Substitutions in a minibinder against NusB

The target is the transcription antitermination protein NusB from unclassified Gammaproteobacteria.

Target sequence: MLVQKGSRKTQSRSAARELLVKAIYQWLIANCTFDFLLDQFKADPEYKVVDQEYFDDLLDSIIKDQDNLNSLISENASRDIRNIDLVGKAILFIGLEELKIKNDIPTKVIINEAIELAKKYGVEDSYKFINAVLDKADLRK

Starting binder: DEDEDEDEILDENVKEDREIKKKMKKLKAKIARKNSGKSPETLEKVFQIGPKKFVTKIFDERRKRQ

Predicted starting complex, target first:
Amino acid sequence: MLVQKGSRKTQSRSAARELLVKAIYQWLIANCTFDFLLDQFKADPEYKVVDQEYFDDLLDSIIKDQDNLNSLISENASRDIRNIDLVGKAILFIGLEELKIKNDIPTKVIINEAIELAKKYGVEDSYKFINAVLDKADLRK
Amino acid sequence: DEDEDEDEILDENVKEDREIKKKMKKLKAKIARKNSGKSPETLEKVFQIGPKKFVTKIFDERRKRQ
């Protein structure tokens, strides 16, 4: 555990998730390749402050896991996946993939980070919906 | 994913996302026509300038709602 004033690793990982929401949103609206998307976002000034390995690895994993992530949302959401806004969907993709492959990160941290992204960028009260889907999916049991 | 026959809009952001996707399809077709003979890599670079700008705009707008 890194305990620094405004821990750079904690802040850089949170920044990586924030940039990931933007990258995934772009991918969802414009269907770009992983290679192009990564190259474009490496040139984004915000990339300088993210945990870059975390960003790169999670983006790659999410794009490769798209069909599974869509199935998980459809199985655990109270609404049709076609009626979920794409920012909300991007946040769900991040949270679900983290629950699946980032075993070193506590479930509570993953869900809290998703809730914070939903509060920042989602529609009003979407954080409740995001929380419900991630809890119900229960990938760690 | 081109077909929007089941256009059931439950909130404004879902409708906005669908409109943006339509705009991106039209933009991509326009760029492909204007840049006939260019490599697929070049076409993607040119095309994605627009989507990146929309992403920046959308996320700036949504952050302000807090």

All structures and effects described here come from computation, and none is measured by experiment.

Step 1. Here F59Y is examined. Phe59, in the binder's second helix, rests against the target's Val21, Lys22, Tyr25, Val87 and Tyr121. Predicted binding is greatly diminished, and the starting design remains the current lead. The variant cannot be placed reliably on the target, perhaps because this largely nonpolar site accommodates an added hydroxyl poorly.

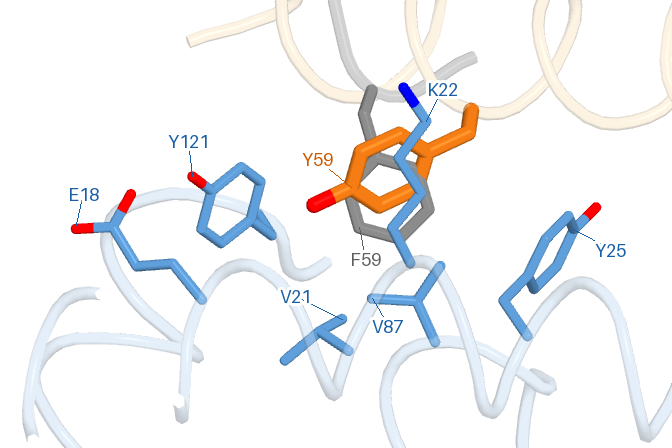
F59Y near target Val21, Lys22, Tyr25, Val87 and Tyr121, with the old side chain gray, the new one orange and target residues blue. Here and below, any dashes link polar atoms that lie close in one sampled model; the description keeps to bonds found in a majority of the models.

Step 2. K21E reverses the charge of a first-helix lysine that lies against the target's Ile29 and Leu86. The substitution is predicted to disfavor binding and is dropped. Glu21 still meets Leu86 but loses Ile29, plausibly because glutamate offers a shorter nonpolar stem than lysine.

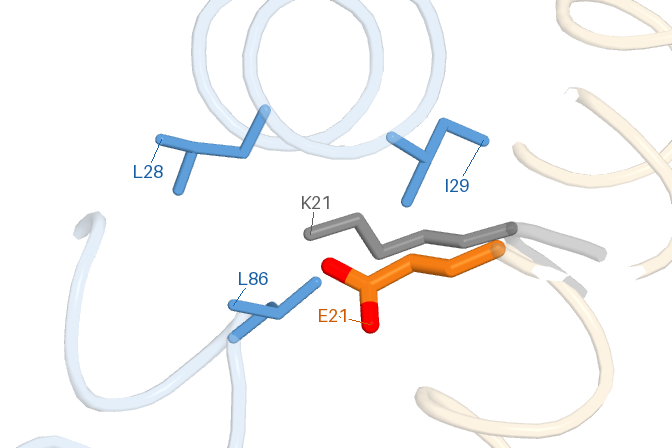
K21E with target Leu28, Ile29 and Leu86.

Step 3. The binder is altered by E6N, at a loop glutamate with no lasting target contact. Its modelled grip stays about as it was, and the current lead stands. Asn6 also stays clear of the target, which probably explains why the charge matters little.

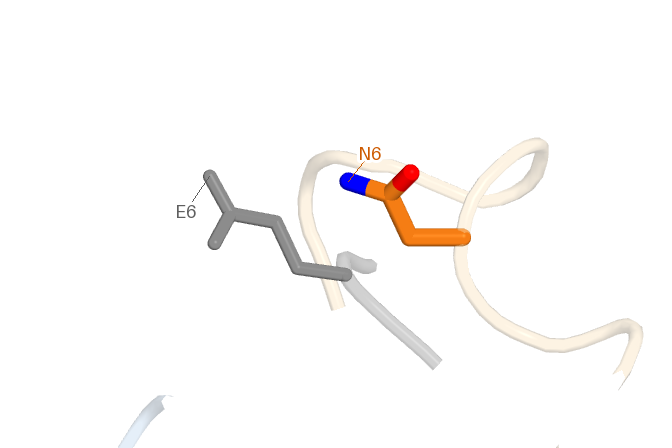
E6N, with the old binder overlaid on the new pose and no target residue near enough to show.

Step 4. E8I + V14Q + K21R + Q48I changes the loop and both helices. Glu8 has no regular partner, while Val14 touches the target's Asn83, Ile84 and Asp85, and Lys21 its Ile29 and Leu86. Gln48 hydrogen-bonds to target Gln26 and lies against Cys32 and Phe36. The set is expected to leave the binder holding much less tightly and is discarded. No dependable binding arrangement emerges, and the blame cannot be assigned to any one substitution.

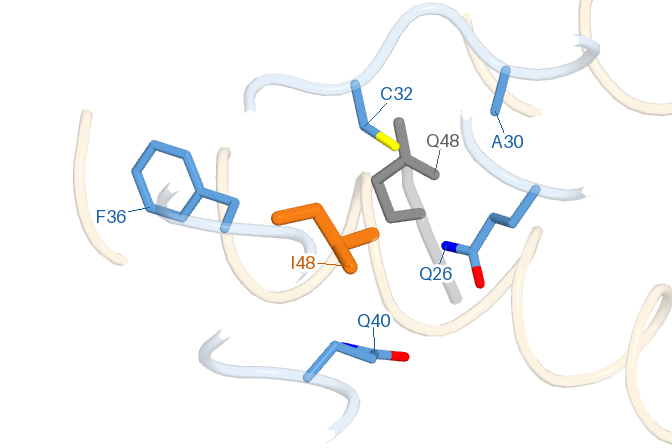
Q48I with target Gln26, Ala30, Cys32, Phe36 and Gln40.

Step 5. In E6D + L10F + D17G + Q66Y, Glu6 starts without a partner and Leu10 touches the target's Asn83. Asp17 hydrogen-bonds to target Tyr25 and the Leu86 backbone, and Gln66 to the backbone of target Lys119 and Lys120. Computed binding worsens sharply, so none is kept. The variant's position on the target is uncertain. Glycine cannot make aspartate's side-chain bonds and tends to weaken helices, but the other substitutions may contribute too.

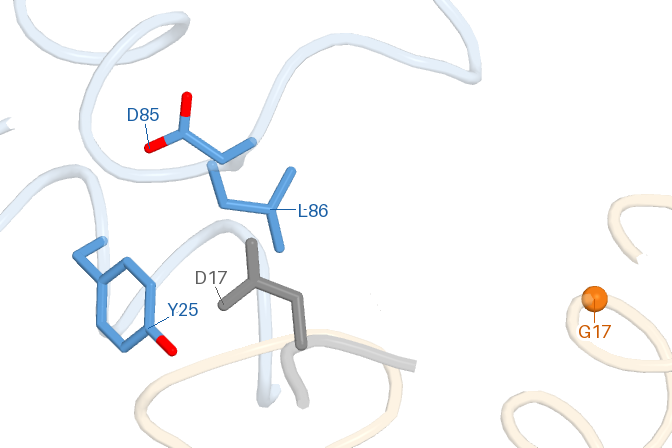
D17G, overlaid on the earlier design's pose, with target Tyr25, Asp85 and Leu86.

Step 6. Next, K45A is examined, at a second-helix lysine lying against the target's Phe36. Predicted binding is enhanced, and this variant becomes the current lead. Ala45 only grazes Phe36, while binder Gln48 gains a hydrogen bond to the target's Asn31 backbone and binder Arg18 loses one to the Arg82 backbone. A small, helix-favoring residue may let this stretch settle more comfortably.

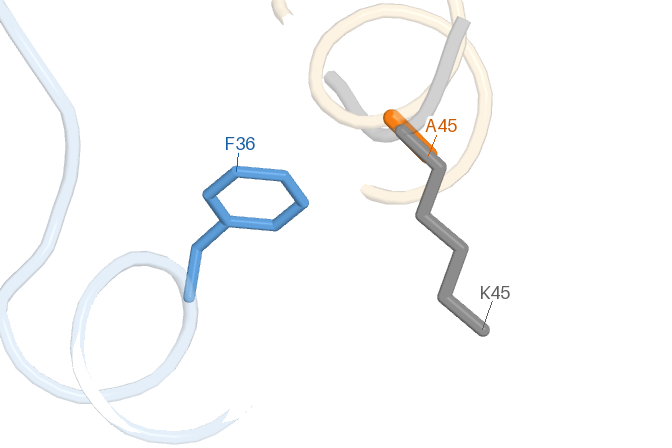
K45A with target Phe36.

Step 7. E41D shortens a second-helix glutamate that has no consistent contact with the target. It strongly disfavors modelled binding and is set aside. No convincing complex is obtained, which the contacts do not explain. Aspartate's weaker preference for helices is one possibility.

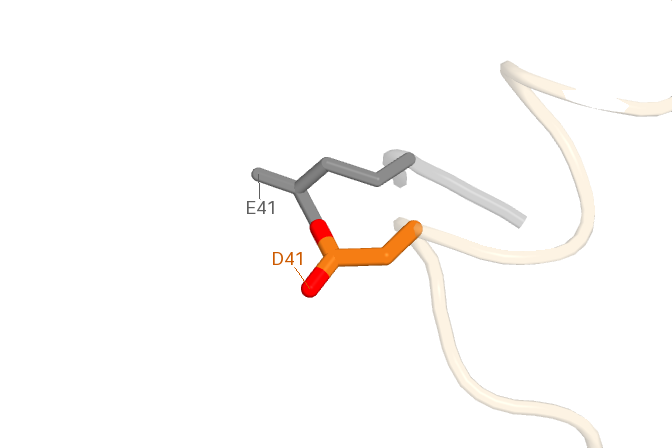
E41D, overlaid on the earlier design's pose, with no target residue within drawing range.

Step 8. I58V trims the second helix's Ile58, which at this stage has no stable target partner. The predicted grip is greatly loosened, and the current lead keeps isoleucine. The variant finds no well-defined placement, and the contacts offer no reason why so small a change costs so much in this design.

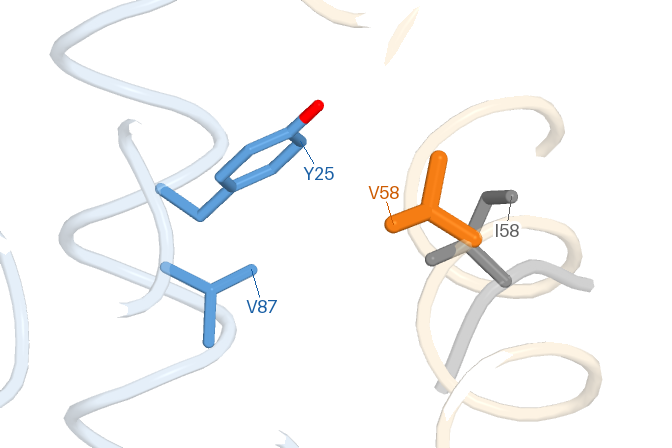
I58V with target Tyr25 and Val87.

Step 9. P51A replaces a proline within the second helix that touches the target's Gln26 and Ala30. The binder is expected to hold more tightly, and the substitution is carried forward. Ala51 retains only Gln26, while binder Asp17 gains packing against target Tyr25 and binder Arg62 loses Tyr121. Alanine restores the backbone NH that proline lacks, so a more regular helix is a likely reason.

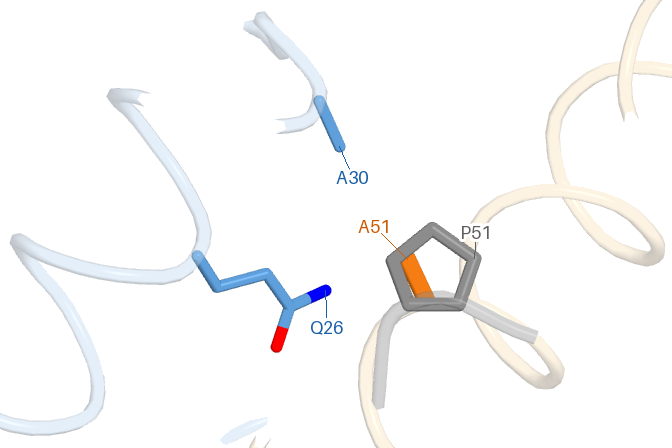
P51A with target Gln26 and Ala30.

Step 10. F47M puts a flexible chain in place of the second-helix ring that covers the target's Ala30. Computed binding worsens, and Phe47 stays. Met47 still reaches Ala30, but binder Leu10 loses target Asn83 and binder Asp17 no longer packs against Tyr25. A rigid ring may seat the binder better.

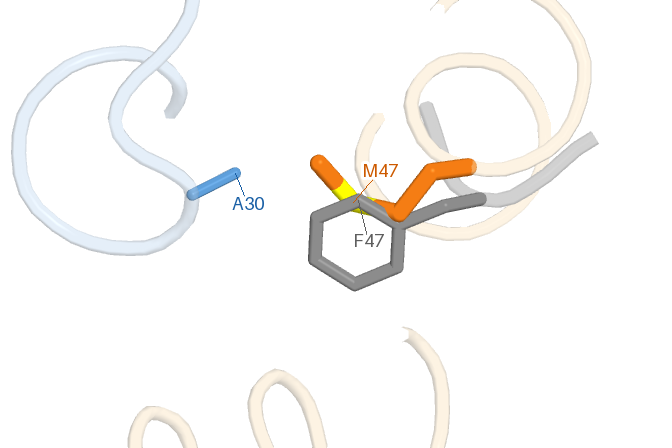
F47M with target Ala30.

Step 11. Here R63A is examined. Late in the second helix, Arg63 hydrogen-bonds to the target's Tyr121 and sits near the positive charges of its Lys22 and Lys120. Predicted binding is essentially unaffected, leaving the current lead in place. Ala63 merely brushes Lys120 and Tyr121, while binder Arg62 regains Tyr121. That compensation, with relief from charge repulsion, may offset the lost bond.

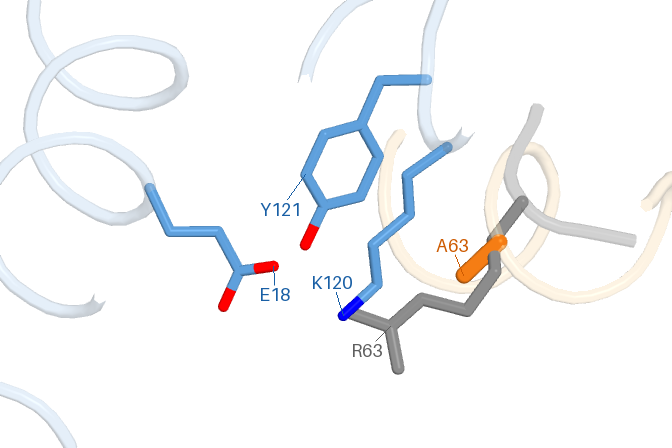
R63A with target Glu18, Lys120 and Tyr121.

Step 12. Q48T + K52N + R62I + Q66N alters the second helix and the tail. Gln48 hydrogen-bonds with the target's Gln26, Ala30 and Gln40, and Lys52 forms a salt bridge with its Asp44. Arg62 touches target Val87, and Gln66 touches Lys120. The combination favors modelled binding and becomes the current lead. Thr48 packs against target Cys32, Phe36 and Gln40 and bonds to Gln26 through its backbone. Asn52 trades the salt bridge for a hydrogen bond to Gln26, Ile62 meets Tyr121, and Asn66 makes no lasting contact. Shorter side chains may fit more snugly, though no substitution can be credited alone.

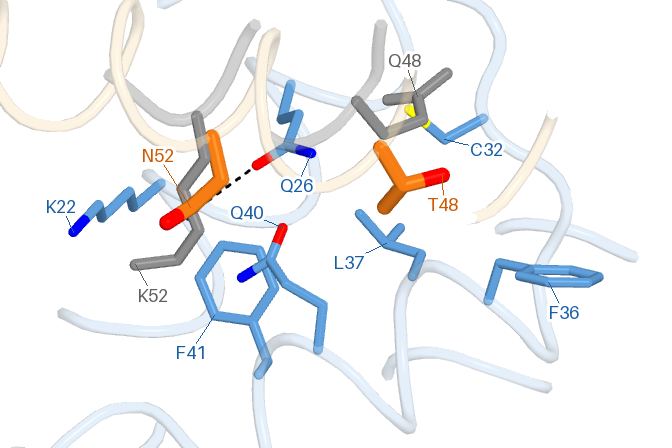
Q48T + K52N with target Lys22, Gln26, Cys32, Phe36 and Gln40.

Step 13. The binder is altered by V55L, enlarging a second-helix valine nestled among the target's Lys22, Tyr25, Gln26 and Ile29. Its computed grip is loosened, so valine is retained. Leu55 loses Lys22, and the nearby binder Ala51 loses Gln26, suggesting that the extra bulk nudges the helix out of position.

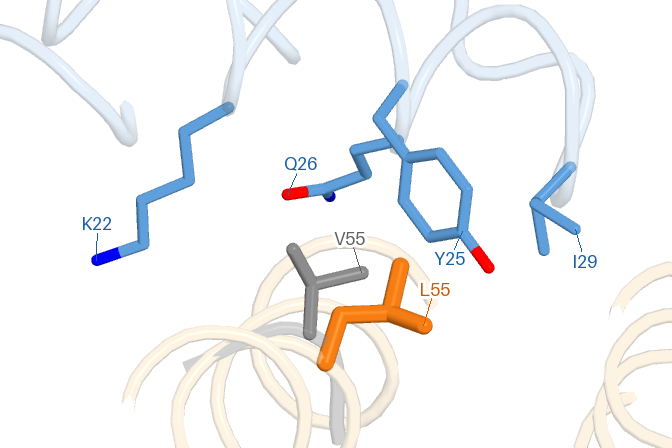
V55L with target Lys22, Tyr25, Gln26 and Ile29.

Step 14. D3Y + D17I + I62V + R63L replaces the unengaged loop residue Asp3, along with Asp17, which bonds to the target's Tyr25 and Leu86 backbone. Ile62 touches target Tyr121, and Arg63 now pairs with Glu46. Binding is expected to be far weaker, and the set is dropped. Tyr3 has no partner, Ile17 packs on Leu86 without the hydrogen bonds, and Val62 only skims Tyr25 and Val87. Leu63 meets Tyr121 but cannot form a salt bridge. Losing Asp17's bonds is a plausible cause, though it is not tested alone.

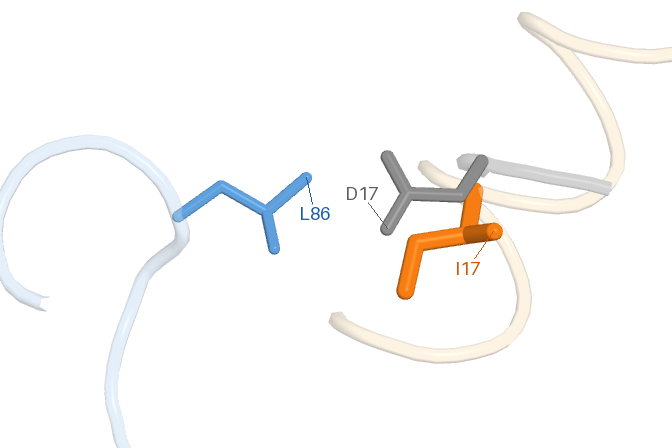
D17I with target Leu86, the old binder overlaid on the new pose.

Step 15. F59L removes the binder ring lying against the target's Val21, Lys22, Tyr25 and Tyr121. Predicted binding holds about level, and the current lead is unchanged. Leu59 keeps these contacts except Val21, while binder Asp17 loses its hydrogen bond to Tyr25. Taken with F59Y, this suggests that nonpolar character matters more here than aromaticity.

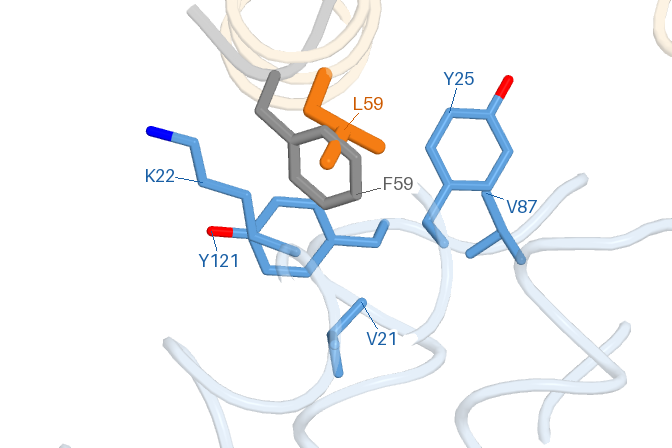
F59L with target Val21, Lys22, Tyr25, Val87 and Tyr121.

Step 16. Here D3K + D5T + F47Y + I58V is examined. Asp3 has no partner and Asp5 only grazes the target's Arg82, while Phe47 covers its Ala30 and Ile58 now touches its Tyr25. Modelled binding is about the same, so the set is not adopted. Lys3 and Thr5 make no regular contact, Tyr47 adds a hydrogen bond to the Ala30 backbone, and Val58 scarcely reaches Tyr25. I58V was costly by itself in step 8, so either the newer background or its companions may cushion it.

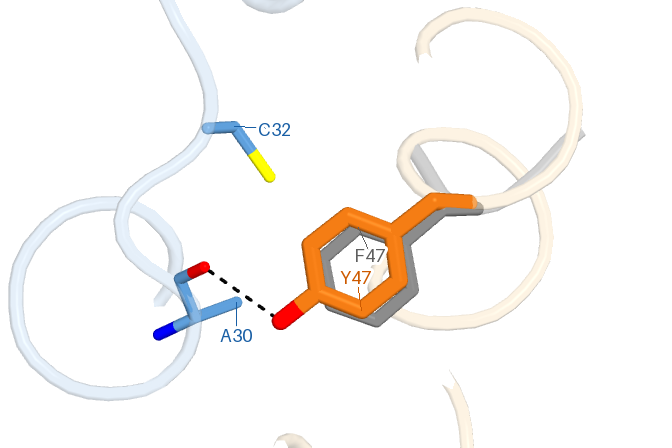
F47Y with target Ala30 and Cys32.

The best design is the one from step 12, carrying K45A + Q48T + P51A + K52N + R62I + Q66N. It is predicted to bind far better than the starting design, with a confidently modelled interface.

Final binder: DEDEDEDEILDENVKEDREIKKKMKKLKAKIARKNSGKSPETLEAVFTIGANKFVTKIFDEIRKRN

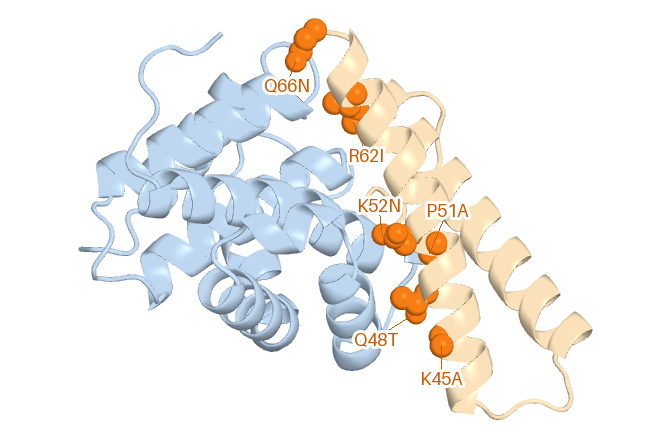
The whole final complex, with the target pale blue, the binder pale orange and side chains that differ from the start as orange spheres.

The predictions favor a binder whose two helices cover the target surface around Tyr25, Gln26 and Ile29. In the binder's first helix, they favor Val14 against target residues 83 to 85, Asp17 as a hydrogen-bonding partner for Tyr25 and the Leu86 backbone, and the long stem of Lys21 against Ile29. In the second, they favor alanine at 45 and 51, an aromatic ring at 47 over target Ala30, compact valine at 55, and phenylalanine or leucine at 59. Thr48 and Asn52 beside target Gln26, with Ile62 against Tyr121, are supported only as part of a group. Positions 6 and 63 appear more forgiving.

The predictions argue against glutamate at binder position 21, methionine at 47, proline at 51, leucine at 55 and tyrosine at 59, and both sets that remove Asp17 fare badly. They also advise caution in shortening Glu41 or Ile58, since a residue with no evident target contact can still matter.